# Exploring a minibinder's interface with MsrB

Our target was the peptide methionine sulfoxide reductase MsrB.

Target sequence: MEDKIIRSEEEWKKILTPEQYRVLRQKGTERAYTGEYWNHFEEGVYKCAGCGAELFSSDTKFDSHCGWPSYFTPLAGDRVIYKEDRSFGMIRTEVLCAKCGGHLGHVFDDGPEPTGLRYCINSVSLIFEKRPKK

Starting minibinder: GLDEFFDRLYKILSKSKKFRRFLRIFRRLFYKLVYKLGLEEFLEKYPEDDSRKDFFKMVFGDFFPYLFRKFFR

Co-folded model of the target and the binder:
Amino acid sequence: MEDKIIRSEEEWKKILTPEQYRVLRQKGTERAYTGEYWNHFEEGVYKCAGCGAELFSSDTKFDSHCGWPSYFTPLAGDRVIYKEDRSFGMIRTEVLCAKCGGHLGHVFDDGPEPTGLRYCINSVSLIFEKRPKK
Amino acid sequence: GLDEFFDRLYKILSKSKKFRRFLRIFRRLFYKLVYKLGLEEFLEKYPEDDSRKDFFKMVFGDFFPYLFRKFFR
């Protein structure tokens, strides 16, 4: 069982770029259609930019046309955790990295089969690692 | 109320592929237009990463009334 990563916010500010910190630690959202991965469909694994935990596979990535990388499920059920988000007077389900608690984005029930779910994830929260399938 | 009306309307309309395709295209044009016209102040109250239903409700329930009040009051 991998241990969780616990760092102070001052330590995170030293490790993360300002935009990564704003999104991963302060729950910011990258502007739609501006991130690195919204139109990125190479084979590999998307890892947490804060801690390197493997979060999503390219196999579950789909084109949601919403301007962010979208997945219909994570790599495994233990890779993310969920929180109710009542910001903006709305009820959304926040998705966080289970290892470091970094904010990833939100999950919605307007996604495709097989899950019906759309994990709408900030590119800034992710680092892609290419893994050819062979 | 009005919120419930848009919920029901969306449920009916979202069964149509044509509507879903329209909404996808419209969403991108909507944000492009808002930024071009300097109307970003409207968006301060709404997240960009939302459900497709909530985007629909924001535009028709809030944005168009906002435009009316801004330009016709």
């Amino acid at each position: 069982m991998e241990d969780k990563i616990i760092r102070s916010e001052e330590e995170w500010k030293k490790i993360l770029t300002p935009e990564q910190y704003r999104v991963l630690r302060q729950k910011g959202t990258e502007r739609a259609y501006t991130g690195e991965y919204w139109n990125h469909f190479e084979e590999g694994v998307y890892k947490c930019a804060g801690c390197g935990a493997e979060l999503f596979s390219s196999d579950t990535k789909f084109d949601s046309h919403c301007g962010w990388p979208s997945y219909f499920t994570p790599l495994a059920g233990d890779r993310v955790i969920y929180k109710e988000d009542r910001s903006f007077g709305m009820i959304r389900t926040e998705v966080l990295c289970a290892k470091c608690g970094g904010h990833l984005g939100h999950v919605f029930d307007d996604g495709p089969e097989p899950t019906g779910l759309r994990y709408c994830i900030n590119s800034v929260s992710l680092i892609f690692e290419k893994r050819p399938k062979k | 109320g009005l919120d419930e009306f848009f919920d029901r309307l969306y449920k009916i309309l979202s069964k149509s592929k044509k509507f879903r395709r329209f909404l996808r295209i419209f969403r991108r044009l909507f944000y492009k237009l808002v930024y071009k016209l300097g109307l970003e102040e409207f968006l301060e109250k709404y997240p960009e990463d939302d459900s497709r239903k909530d985007f629909f409700k924001m535009v028709f329930g809030d944005f168009f009334p906002y435009l009316f009040r801004k330009f016709f009051r």

Every structure and outcome here came from computation, not from measurement.

## 1. E48R+R52K

We began with E48R+R52K in the binder, which ranked worse than the starting design. Originally, E48 lay against target W68 and hydrogen-bonded to the backbone of target A32, while R52 formed a salt bridge with target D110. The variant could not be placed reliably, so we had no new contacts to compare and no way to divide the blame. The starting sequence remained our working design.

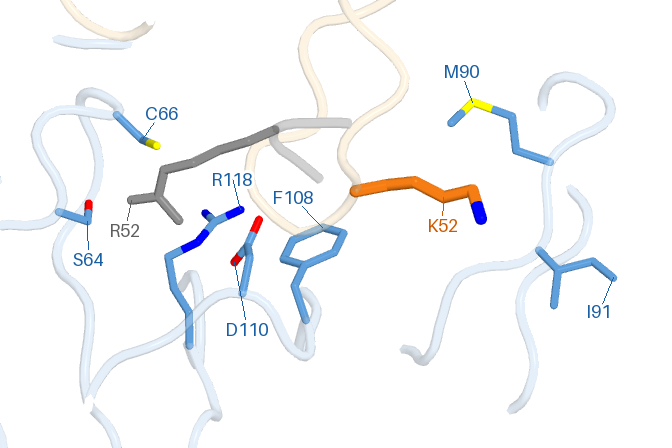
R52K, with the variant laid onto the earlier pose, showing the old side chain in gray, the new one in orange and target residues including S64, D110 and R118 in blue. The close-ups each come from a single predicted structure, whose polar contacts are dashed; the discussion ignores those that don't recur across predictions.

## 2. R24K+D50L

R24K+D50L was predicted to stabilize the complex and became the working design. In the binder's second helix, lysine rested on target H65 just as arginine had. In the binder's loop, L50 kept the backbone hydrogen bond to target R118 and added packing against target M90. Leucine suits a nonpolar methionine neighbour better than aspartate does, which may explain the gain, although neither substitution was tested alone.

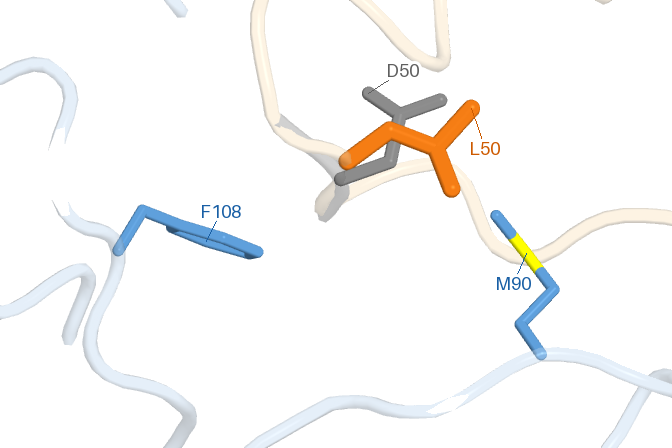
D50L beside target M90 and F108.

## 3. E48K+L50P

E48K+L50P scored far below the working design. With no trustworthy pose, we could reason only from the old contacts. Lysine reversed a charge beside target W68, and proline replaced the leucine on target M90. Proline also lacks a backbone NH and restricts the chain, so it may have disturbed the backbone bond to target R118.

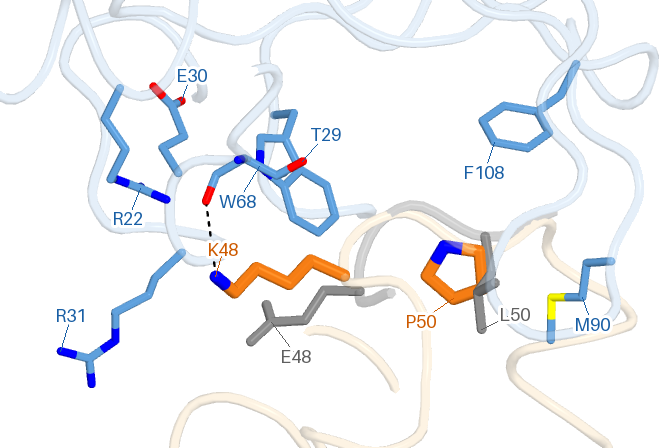
E48K+L50P among target residues including T29, W68 and M90.

## 4. D49P+L50E

D49P+L50E ranked about level with the working design, and we did not keep it. The binder shifted, and its residues traded roles. D49 had made a salt bridge with target R92 and a hydrogen bond to target H106. Now E50 made both and settled against target W68, F108 and C120, while P49 only grazed W68. That handover may explain why the outcome hardly moved.

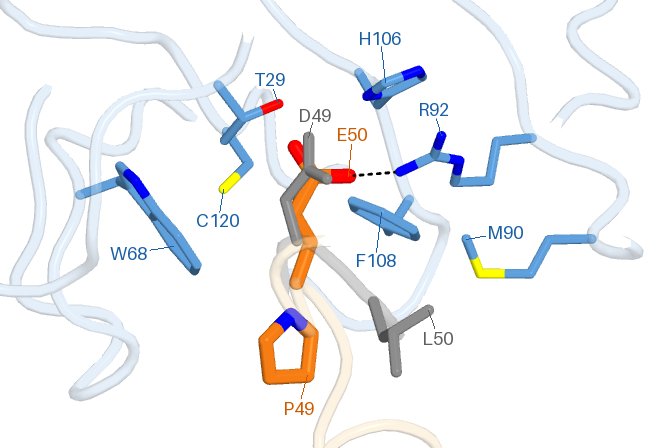
D49P+L50E with target W68, R92, H106, F108 and C120.

## 5. R52K+D54M

R52K+D54M was expected neither to help nor to hurt, leaving the working design unchanged. K52 stayed against target D110 but lost the salt bridge, along with the hydrogen bond to the backbone of target S64. Binder position 54 switched partners, from target M90 to R92. Either arginine's extra bonds mattered little, or the methionine made up for them.

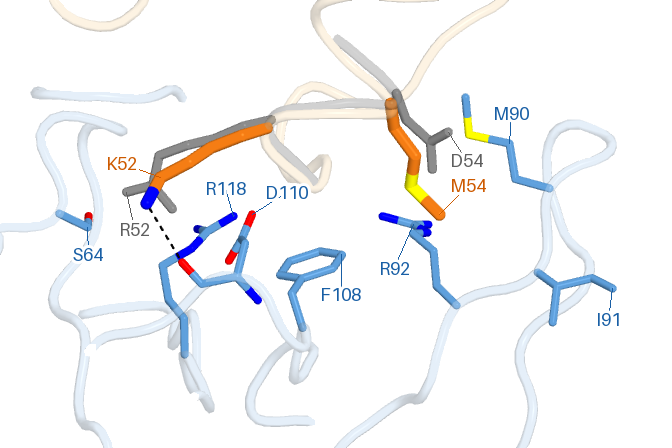
R52K+D54M near target S64, M90, R92 and D110.

## 6. L50W+R52K

L50W+R52K was predicted to destabilize the complex. No dependable arrangement emerged to show what became of the contacts with target M90 and D110. Since R52K had been tolerated in the previous step, the bulky tryptophan was the likelier culprit, but remember that the lysine had a different companion there.

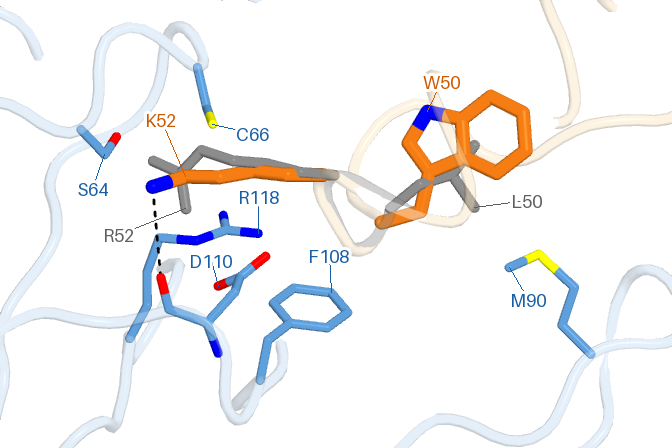
L50W+R52K with target M90, F108, D110 and R118.

## 7. R28Q+E44I

With R28Q+E44I, the design ranked worse. Q28 leaned on target Y33 as arginine had, and binder position 44 only brushed target F88, before and after. Both substitutions removed a charge, but the contacts did not explain the loss.

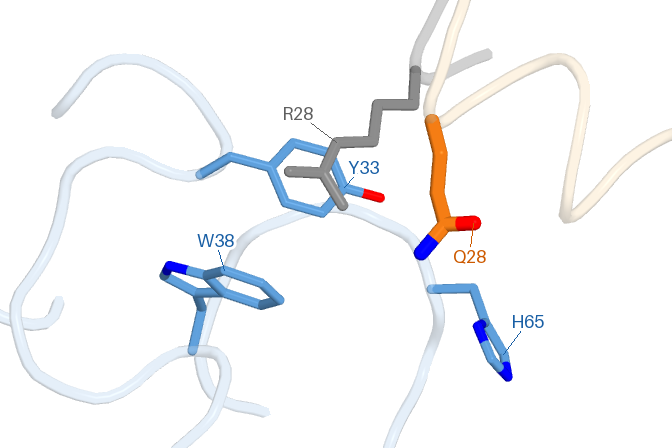
R28Q beside target Y33, W38 and H65.

## 8. Y46V+D49P

Y46V+D49P scored far above the working design and replaced it. V46, like the tyrosine, scarcely reached target F88. P49 gave up aspartate's salt bridge to target R92, kept the backbone hydrogen bond to that residue, and nestled against target W68, H106, F108 and C120. Elsewhere, binder Y31 gained packing on target A32 and Y33, and binder Y35 bonded to the A32 backbone.

Proline's rigid, nonpolar ring plausibly suited this largely aromatic patch. Recall, though, that D49P brought no gain in step 4, where binder E50 occupied the patch. Any benefit apparently depended on its neighbours, and V46 may have contributed too.

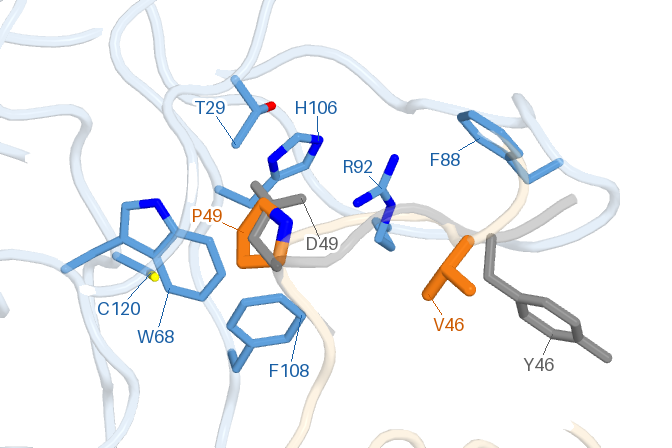
Y46V+D49P with target W68, F88, H106, F108 and C120.

## 9. Y35L+R52N

Y35L+R52N was expected to hurt the new working design. Y35 had touched target T34 as well as bonding to the backbone of target A32, whereas leucine found no lasting partner. N52 still hydrogen-bonded to target D110 but no longer to target S64. Both side chains were shorter, so lost reach was a reasonable explanation at either site.

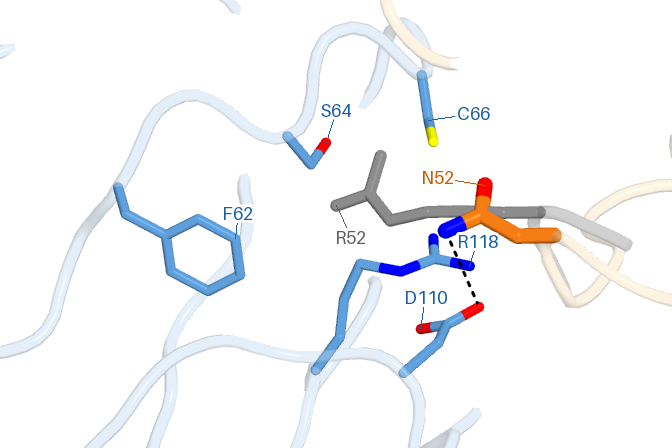
R52N near target S64, D110 and R118.

## 10. Y35I+E44N

Y35I+E44N ranked far worse. Isoleucine, like leucine, lost the tyrosine's hold on target A32 and T34, and a new hydrogen bond from N44 to target R31 did not rescue the design. Taken together, the two steps suggested that binder position 35 needed more than hydrophobicity, perhaps tyrosine's length and hydroxyl, though neither isolated it.

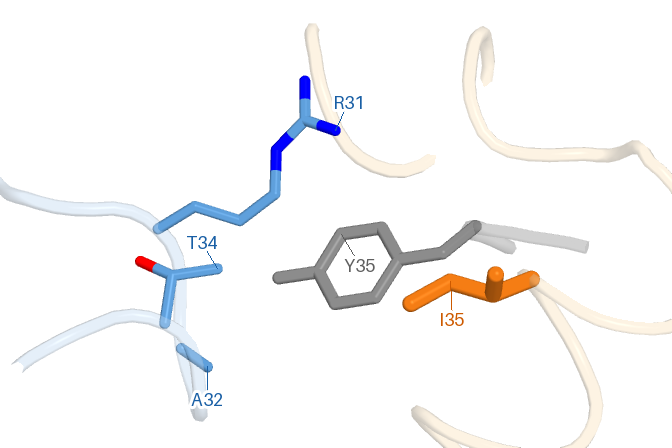
Y35I beside target R31, A32 and T34.

## 11. R27H+P47D

R27H+P47D was predicted to destabilize the complex severely. H27 kept arginine's contact with target C66 and added hydrogen bonds to target Y33 and the H65 backbone. But where P47 had lain against target F88 and M90, aspartate formed a salt bridge with target R31, and neighbouring binder E48 left target W68. The rearranged loop probably cost more than the new polar bonds returned.

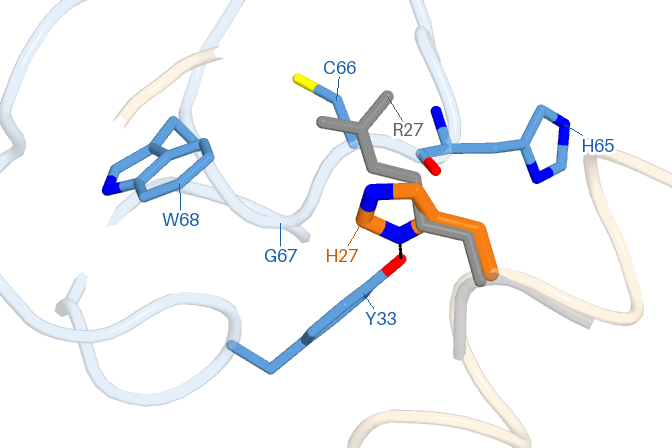
R27H with target Y33, H65 and C66.

## 12. R28H+E48K

R28H+E48K scored below the working design. H28 still met target Y33 and W38, and K48 preserved the backbone bonds to target T29 and R92 and the packing on W68. Binder L43 did lose contact with target R31, but so similar an interface offered no clear cause.

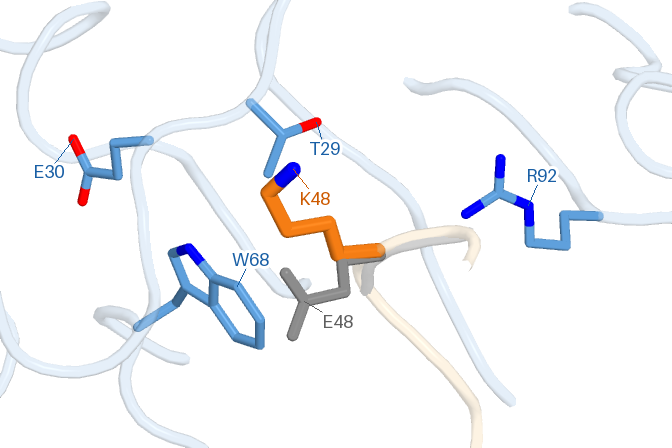
E48K among target T29, E30, W68 and R92.

## 13. Y31K+E48Q

Y31K+E48Q was expected to hurt badly. Y31 had covered target A32 and Y33, and E48 had sat against target W68. Exchanging an aromatic ring for a flexible, charged chain may have spoiled the helix's fit, but the variant's placement was too uncertain to tell.

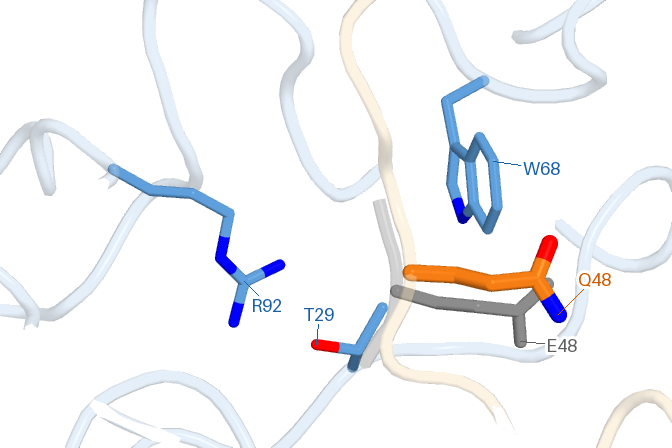
E48Q near target T29, W68 and R92.

## 14. R27T+Y31Q

R27T+Y31Q ranked worse. Both residues kept their target partners, C66 for T27, and A32 and Y33 for Q31. Further along, however, binder Y35 let go of target A32 and T34, and binder L43 left target R31. One reading was that the ring of Y31 helped seat the neighbouring stretch of binder, although threonine could also have been responsible.

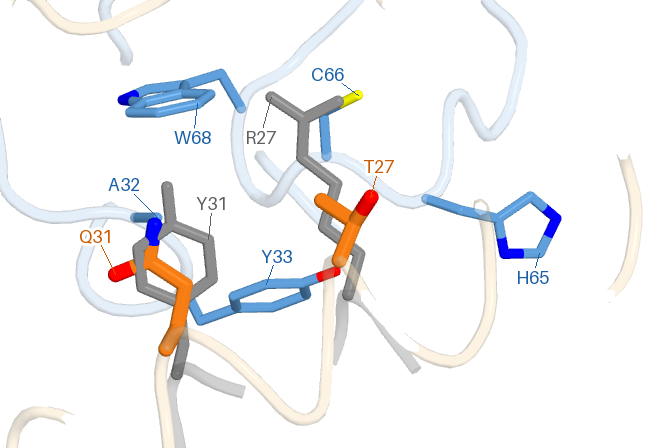
R27T+Y31Q with target A32, Y33 and C66.

## 15. L50E+R52W

L50E+R52W scored far below the working design, and the model could not position it with confidence. In step 4, E50 had used the target patch that binder P49 now filled, so the two may have competed. Tryptophan, meanwhile, was an unlikely stand-in for arginine's hydrogen bonding to target S64 and D110.

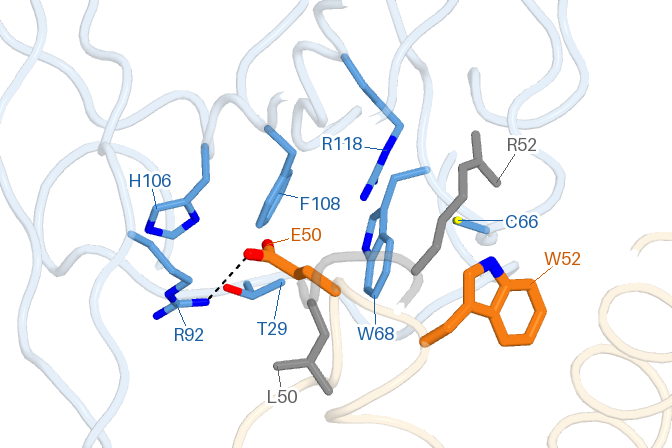
L50E+R52W among target residues including W68, R92, H106 and R118.

## 16. R27Y+P47V

For R27Y+P47V, the prediction was a strongly destabilized complex. Y27 remained on target C66, but V47 abandoned target F88 and M90 and merely skimmed T29, E30 and W68. Binder E48 turned to target F88 and formed a salt bridge with target R92, just as in step 11. Similar rearrangements after such different substitutions suggested that P47 held the loop in shape, although position 27 changed both times.

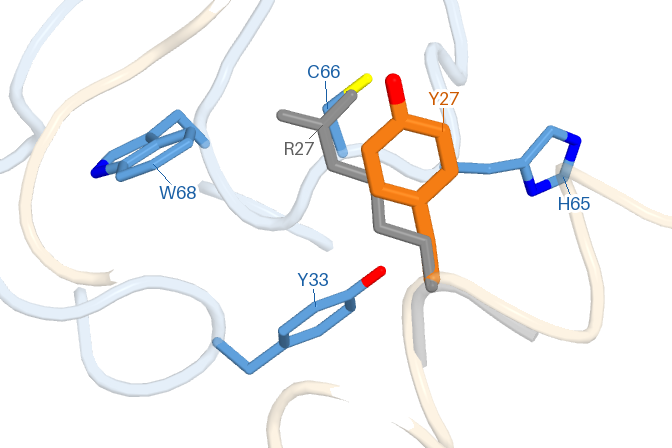
R27Y beside target Y33, H65, C66 and W68.

## 17. V46F+D62R

V46F+D62R ranked worse. The larger F46 still made only glancing contact with target F88, and binder position 62 had no stable target partner in either form. Target R31 gained a salt bridge with binder E40 and lost its contact with binder L43. None of this clearly accounted for the decline.

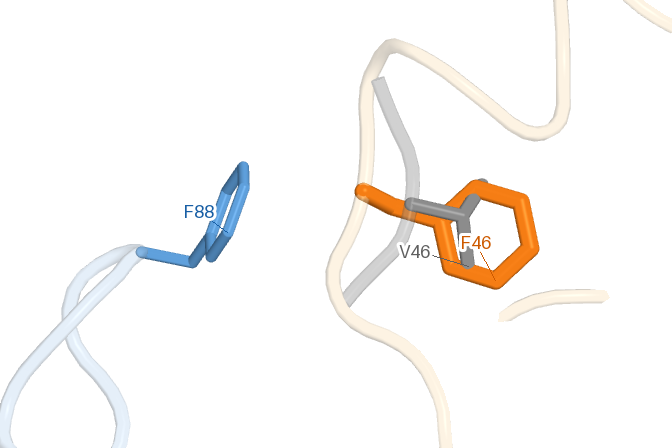
V46F next to target F88.

## 18. R27N+R73Q

R27N+R73Q was predicted to stabilize the complex and became the working design. N27 retained the contact with target C66, gained packing and a hydrogen bond with target Y33, and removed a positive charge near target R118. Binder position 73 made no persistent contact before or after, so N27 seemed the likelier contributor. Histidine, threonine and tyrosine had also removed that charge in designs that lost, but each came with a substitution at binder P47 or Y31 that could have masked a benefit.

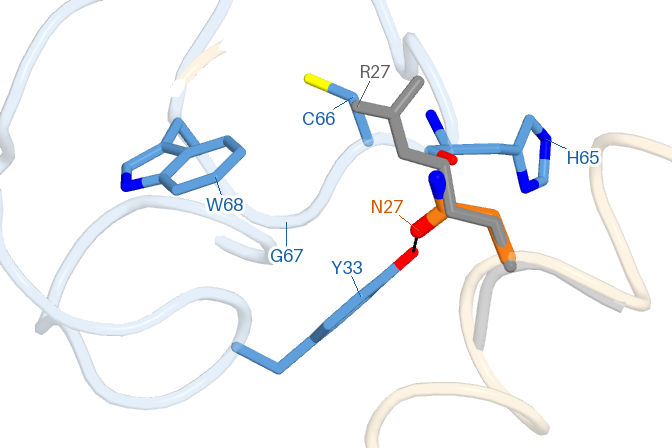
R27N with target Y33, H65 and C66.

## What the predictions favored

The best design overall carried R24K+R27N+Y46V+D49P+D50L+R73Q and ranked far better than the start, with a confidently predicted interface.

Final sequence: GLDEFFDRLYKILSKSKKFRRFLKIFNRLFYKLVYKLGLEEFLEKVPEPLSRKDFFKMVFGDFFPYLFRKFFQ

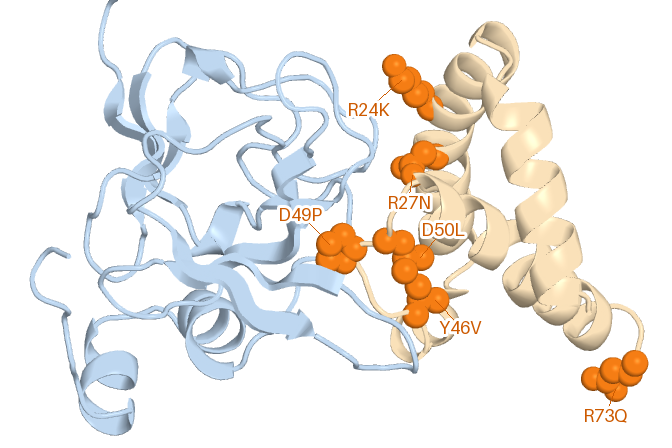
The whole final complex, with the target in pale blue, the binder in pale orange and side chains that differ from the start as orange spheres.

So what did MsrB want from a binder? First, the predictions favored a loop that combined nonpolar side chains with backbone hydrogen bonds to target T29, R92 and R118. Binder P47 lay on target F88 and M90, binder P49 on target W68, H106, F108 and C120, and binder L50 on target M90. Between the prolines, glutamate remained the preferred residue at position 48, though its charge was never tested alone. Just beyond, binder S51 and D54 touched target F108 and M90, respectively, and a long, basic residue at 52 met target D110.

Second, they favored a helix that laid binder Y31 and Y35 along target A32, Y33 and T34. A small, neutral hydrogen-bonding residue appeared to suit binder position 27, alongside binder R28 on target Y33 and W38, and binder K24 on target H65.

Because substitutions came in pairs, the warnings remained inferences. The predictions argued against replacing binder P47 or either of those tyrosines, putting a positive charge at 48, placing proline at 50, or introducing tryptophan at 50 or 52. Above all, they gave no reason to trade the loop's close packing for an extra salt bridge.